# Side-chain changes in a minibinder against a Thermotogaceae synthase

The target was 2-C-methyl-D-erythritol 2,4-cyclodiphosphate synthase from Thermotogaceae, an enzyme of isoprenoid precursor synthesis. The site comprised a largely polar loop, the following helix with its aliphatic and charged side chains, and part of another helix.

Target sequence: MNLRVGIGTDRHALKKPGKMVLGGVVVSEEVGLKGHSDADVVCHALIDALLGAAALGDIGEYFDQSERWRNASSLVMLKRMRDLLVEKGWTIVNVDVTVTCGAVKLSPFRERMVETLANSLGIDKDSVNVKFKTANNLGFEASEGASAIAVCLISRSSSG

Starting 64-residue minibinder: MKTFREQFDDEIDMYYTAFSLFHNYNLEHGRIDNADDSEARFKKLFEKAGVEDLTEEELLELLK

Predicted starting complex, target first:
């Protein structure tokens, strides 16, 4: 059994007016996040964590800001990244995400995010967790943007 | 206007780009699915409609 840990982060500034997608779920129709893609910080942090765990670099090496990824679904990018890991022999064991955002109350969306992410990652929803922080009116996440930190564990069988 | 095939050297990147458009369109129109359900529907469309030979505009027209 070969176990690997990965960590990833992302942050994006608020966009008003806009639509906010986090963990593949629309959480606001009034305020969104700026970005070339859909700016889903949860999916981006998870992609970054998975690449880190597999020692495959970072999200920027796979999903540059070129025209081809303009308006891309970050949830679909996450599924693409899961498929890459599986192709290289990795199994995703579990993931844990912390989202900090003062602009939108996120707790009502937790269960849907967990279900959506679990489907994209191809793992049981009991292996996915999402946590929310309000930033307590401090710093960037209180009023200017949102951030996410993701951690993952992946495994691969040692054979031969 | 370029087809999906004409935009990409890599068929996997082409496939996931077209899938992203399909998913985002359904999300915007209240047809939100988990990724597995959304991809199952997209795979059928991809094969049946020959999506790789469509432009982005032609794909979006099919989704209406």

All structures and effects on binding were computed by a predictive model, and none was measured. Every change below refers to the binder.

## Step 1: T17→Y + S20→T

The T17→Y + S20→T variant was expected to bind more weakly than the starting design. Helix 1 received an aromatic ring and a β-branched side chain, but neither design could be placed reliably on the target, so contacts offered no explanation. The starting design remained the current lead.

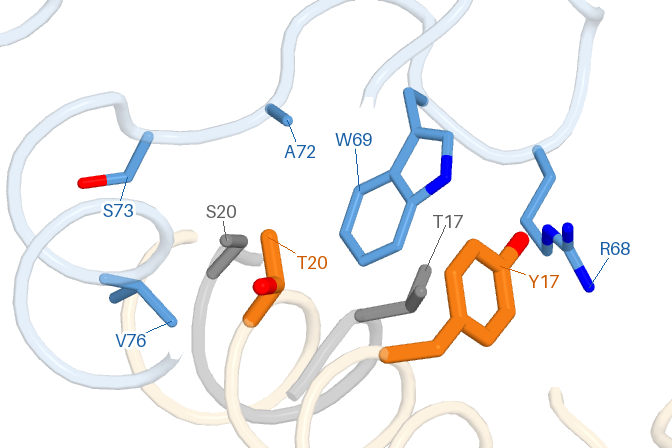
T17→Y + S20→T near target R68, W69, S73 and V76, with old side chains gray, new ones orange and target residues blue. Dashes in these pictures mark polar contacts in a single prediction; the text goes by what most predictions agree on, which may be fewer bonds.

## Step 2: F19→L + K44→E

The F19→L + K44→E form was predicted to perform on a par with the current lead. Binder L19 lay against target V76, a reasonable aliphatic pairing, while E44 in binder helix 2 found no lasting partner. Neither change was kept.

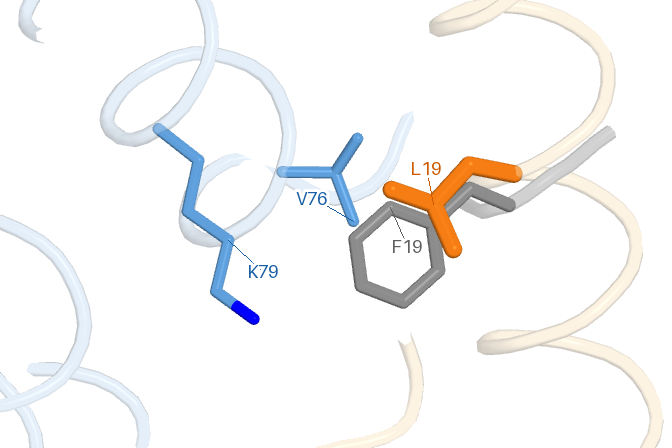
F19→L beside target V76 and K79.

## Step 3: A35→V + D36→N

In predicted binding, A35→V + D36→N made the binder superior to the current lead. In binder helix 2, V35 nestled against target L75, V76, K79, N119 and S120, and its backbone hydrogen-bonded to N119. Binder N36 also bonded to target N119, both through its own backbone and to that residue's backbone.

Valine plausibly covered more nonpolar surface than alanine could, while asparagine supplied a hydrogen-bond donor that aspartate lacks. Their contributions were not separated here, and both were carried forward.

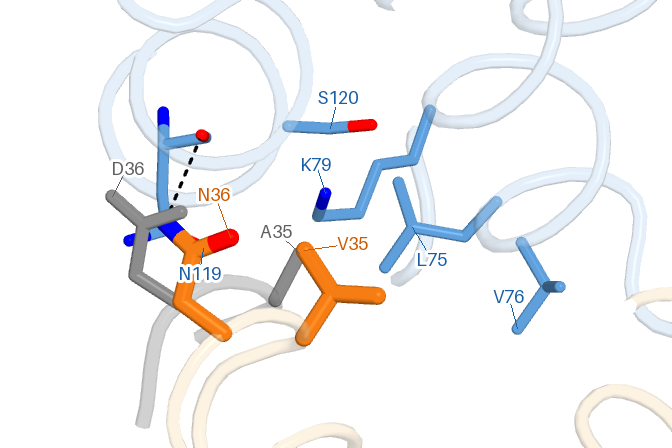
A35→V + D36→N with target L75, V76, K79, N119 and S120.

## Step 4: S20→N + N34→D

Against the current lead, S20→N + N34→D tied on modelled affinity. Binder S20 had touched target A72, S73 and V76 and hydrogen-bonded to the S73 backbone, whereas asparagine retained only A72. In the binder's loop, D34 gave up a glancing contact with target N119.

Elsewhere, a few contacts disappeared, but binder I12 gained packing against target D83 and E87, perhaps compensating. The lead was unchanged.

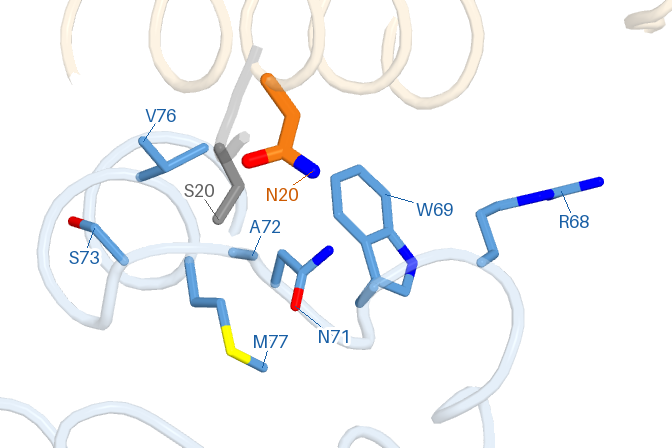
S20→N near target A72, S73 and V76.

## Step 5: N24→F

With N24→F made, the current lead was still predicted to be the better binder. N24, in binder helix 1, had hydrogen-bonded to the backbone of target N71 and rested on S73. The variant had no dependable placement. Phenylalanine cannot make that bond, and its bulk probably suited the polar loop poorly.

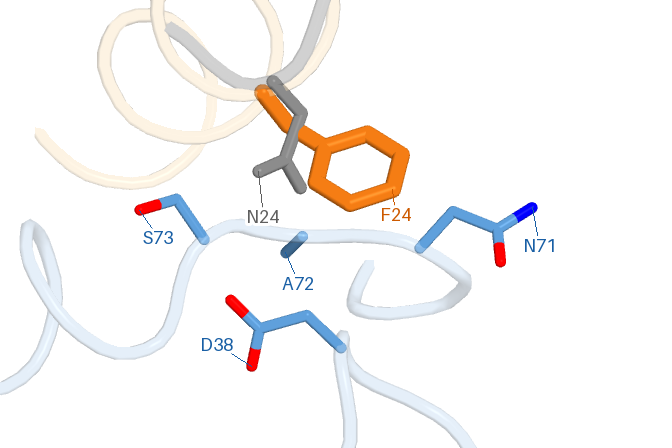
N24→F beside target N71, A72 and S73.

## Step 6: S20→T + L27→Y + N36→H

The computed effect of S20→T + L27→Y + N36→H on binding was strongly unfavorable. In the current lead, binder S20 and N36 hydrogen-bonded to target S73 and N119, respectively, while binder L27 had no stable contact. The variant lacked a convincing binding mode. Larger side chains may have disturbed those close polar fits, although no single change could be blamed.

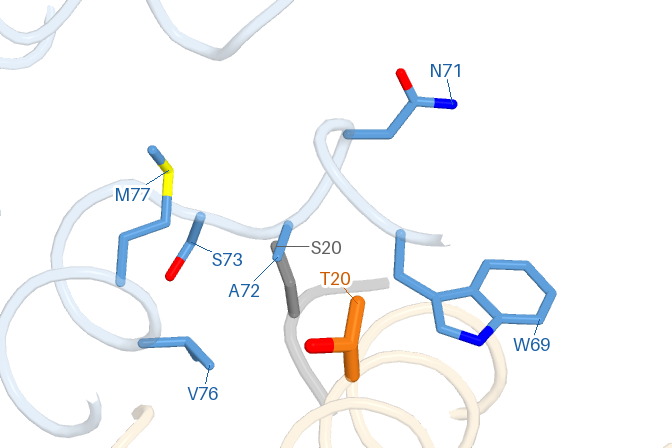
S20→T near target A72, S73 and V76.

## Step 7: L27→I + E39→K

For L27→I + E39→K, expected binding was far weaker than the current lead's. E39, in binder helix 2, had formed a salt bridge with target K79 despite lying near the acidic D83. The variant could not be positioned with confidence. Putting a positive charge beside target K79 seemed the likelier cause, although that change was not tested alone.

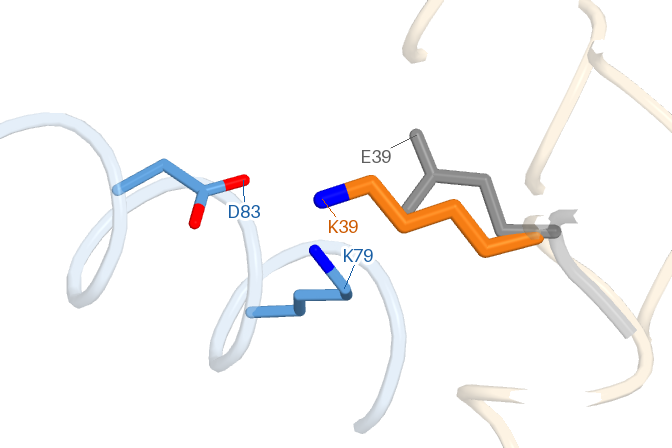
E39→K overlaid on the earlier design's pose, with target K79 and D83.

## Step 8: T17→R + L27→D

The T17→R + L27→D form performed worse than the current lead in the prediction. Binder T17 had only grazed target R68 and W69, and binder L27 had no regular partner. With the variant's placement uncertain, contacts did not explain the loss. Aspartate's low helix propensity was one possibility.

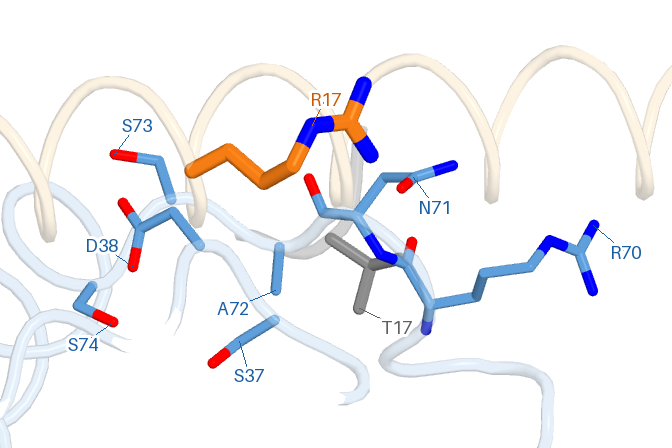
T17→R overlaid on the earlier design's pose, near target D38, R70, N71 and S73.

## Step 9: H23→Y

In modelled binding, H23→Y made the design far superior to the current lead. Both rings lay against target V76 from binder helix 1, and the only other difference was that binder V35 no longer touched target K79. The contacts thus did not account for so large a gain, though the larger, less polar ring may have covered the valine better. Y23 was carried forward.

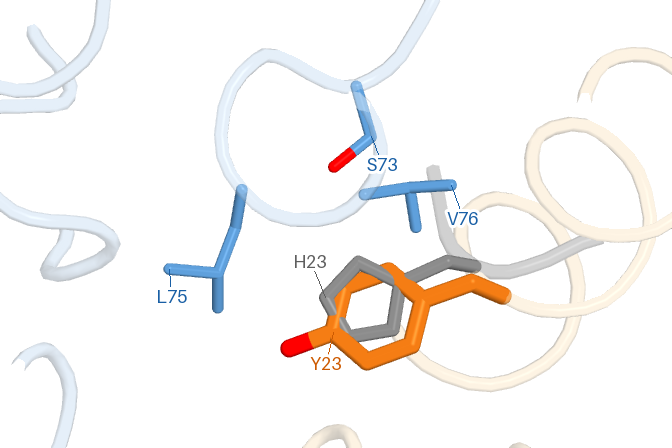
H23→Y with target S73, L75 and V76.

## Step 10: T17→R + L27→A + S38→A

Against the current lead, T17→R + L27→A + S38→A won on predicted affinity. Where threonine had scarcely reached, binder R17 lay along target R68 and W69 and hydrogen-bonded to the backbones of R68 and R70. Binder D13 also gained contact with target W69. Neither alanine engaged the target steadily, nor had the residues they replaced.

Arginine is well suited to reaching loop carbonyls, yet it had also been part of the unfavorable pair in step 8. Its benefit may therefore have depended on context, such as binder Y23 or the helix-favoring alanines. All three changes were kept.

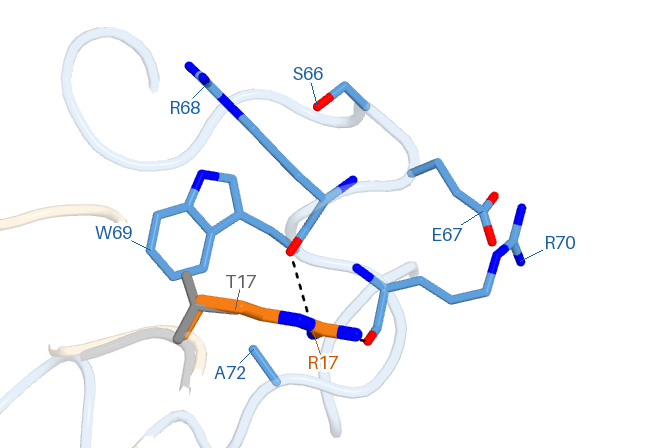
T17→R beside target R68, W69 and R70.

## Step 11: N36→D

With N36→D, the current lead was predicted to be matched as a binder. Binder N36 had packed against and hydrogen-bonded to target N119, whereas aspartate formed a salt bridge with target R82. Binder Y23 also gained contact with target L75.

One polar interaction apparently replaced another, which suggested that valine had mattered more in step 3. The lead retained N36.

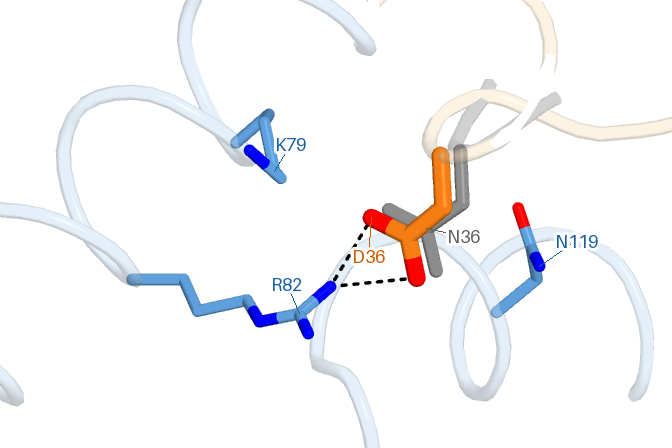
N36→D with target K79, R82 and N119.

## Step 12: D33→K + E47→K

The computed verdict on D33→K + E47→K was favorable. Neither binder position, in the loop and helix 2 respectively, held a persistent target contact before or after, so direct contacts did not explain the gain. Reducing the acidic binder's negative charge may have helped at longer range. Both lysines joined the current lead.

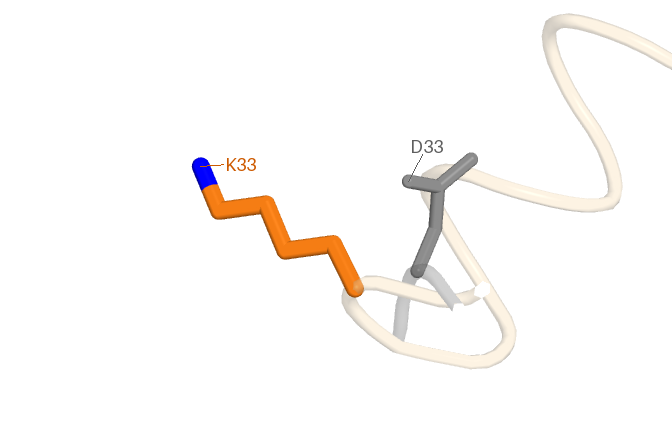
D33→K, with no target residue near enough to be drawn.

## Step 13: Y16→Q + V35→A + E39→N

The Y16→Q + V35→A + E39→N variant was expected to bind far more weakly than the current lead. Binder Y16 had leaned on target R80 and hydrogen-bonded to D83. Binder V35 had fitted against target L75, N119 and S120, and binder E39 had paired with target K79. No reliable arrangement remained, plausibly because a ring, nonpolar bulk and a charge were all removed together.

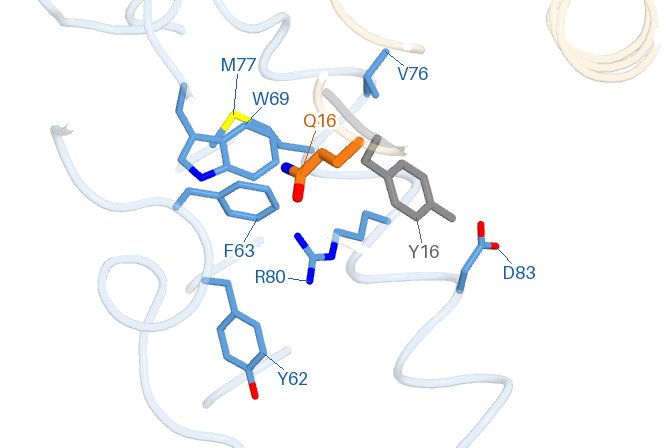
Y16→Q overlaid on the earlier design's pose, near target W69, V76, R80 and D83.

## Step 14: F19→Y + Y23→W

The F19→Y + Y23→W form was modelled as performing far worse than the current lead. Both new rings still met target V76, and tryptophan kept target L75 while adding S73. However, binder N34 lost its hydrogen bond and packing with target N119, and binder V35 lost target L75. The larger rings may have pushed that part of the binder out of position.

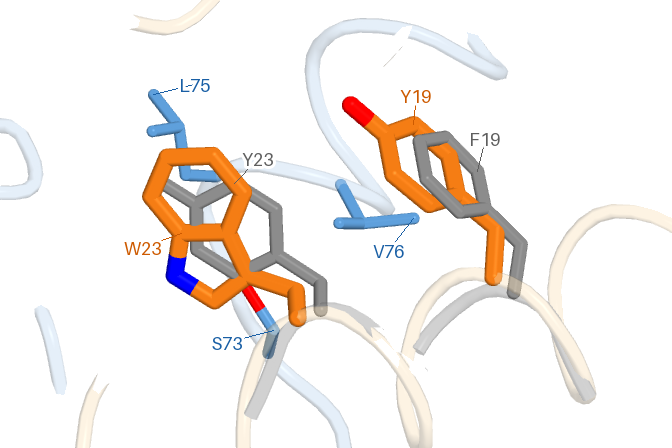
F19→Y + Y23→W with target S73, L75 and V76.

## Step 15: F8→M + D13→E + Y16→T

In predicted binding, F8→M + D13→E + Y16→T left the design far inferior to the current lead. The binder shifted, and its loop residue 8 moved from target R68 to Y62 and L84. Binder residue 13 exchanged packing on target W69 and a salt bridge with R80 for a bridge with R68. Binder T16 touched target W69 instead of R80 and D83, and binder R17 lost its bond to target R70. Releasing target R80 may have allowed the whole interface to slip.

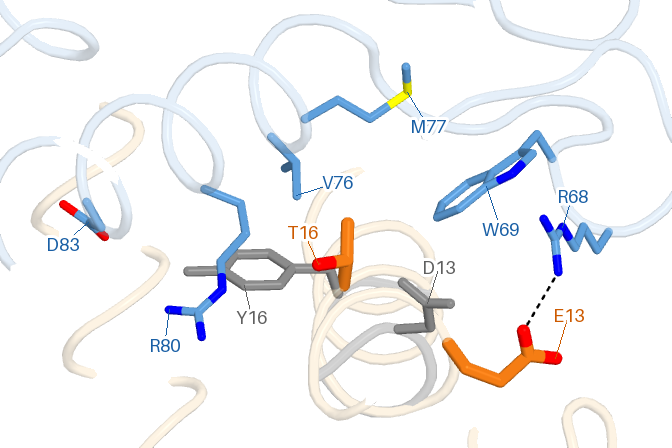
D13→E + Y16→T near target R68, W69, R80 and D83.

## Step 16: F19→Y + E39→D

Against the current lead, F19→Y + E39→D lost heavily on computed affinity. Tyrosine preserved the contact with target V76, and aspartate the salt bridge with target K79, but binder N34, V35 and N36 each lost an interaction with target N119. The shorter acid or the added hydroxyl may have displaced that segment. Step 14 shared F19→Y and similar losses, but neither step isolated it.

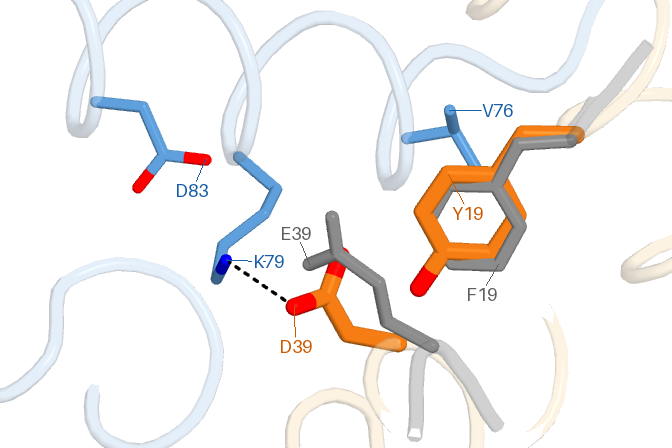
F19→Y + E39→D with target V76, K79 and D83.

## Step 17: Y16→Q + Y23→W

After Y16→Q + Y23→W, the current lead was predicted to be by far the better binder. Its Y16 engaged target R80 and D83, and its Y23 covered target L75 and V76, whereas the variant had no trustworthy placement. Glutamine offered no ring for packing and tryptophan may have been too large, so either could have contributed.

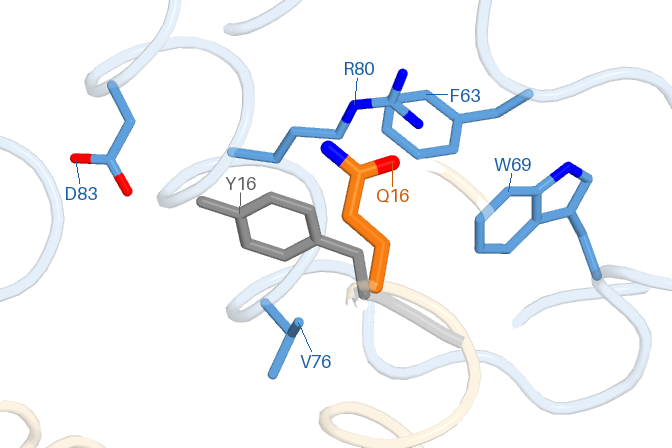
Y16→Q overlaid on the earlier design's pose, beside target V76, R80 and D83.

## The final design and the target's preferences

The best design came from step 12 and carried T17→R + H23→Y + L27→A + D33→K + A35→V + D36→N + S38→A + E47→K. It had a confidently modelled interface and was predicted to bind far better than the start.

Final sequence: MKTFREQFDDEIDMYYRAFSLFYNYNAEHGRIKNVNDAEARFKKLFKKAGVEDLTEEELLELLK

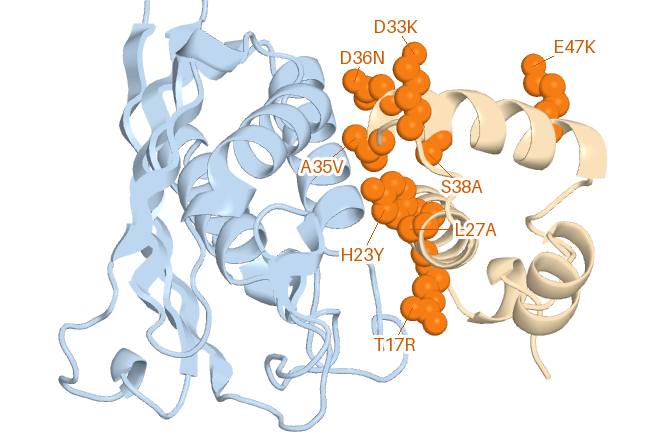
The final complex, with the target pale blue, the binder pale orange and side chains that differ from the start as orange spheres.

The predictions favored closely fitted nonpolar cover for target L75 and V76, supplied by binder F19, Y23 and V35. Tyrosine at 23 was the only improvement demonstrated alone. Along the target's loop, they favored hydrogen-bond donors able to reach its backbone, namely binder R17, S20 and N24, with binder F8 resting on target R68.

On the charged part of the target's helix, the favored arrangement paired binder D13 with target R80, binder E39 with target K79, and binder Y16 with target R80 and D83. Binder residues 34–36 held target N119, although position 36 accepted aspartate as readily as asparagine. Away from the interface, alanines at binder positions 27 and 38 and lysines at 33 and 47 accompanied gains.

The predictions argued against phenylalanine at binder position 24. On the evidence of combined changes only, they also argued against replacing binder Y16, putting threonine at 20, enlarging the rings beyond F19 and Y23, and reversing, neutralizing or shortening E39.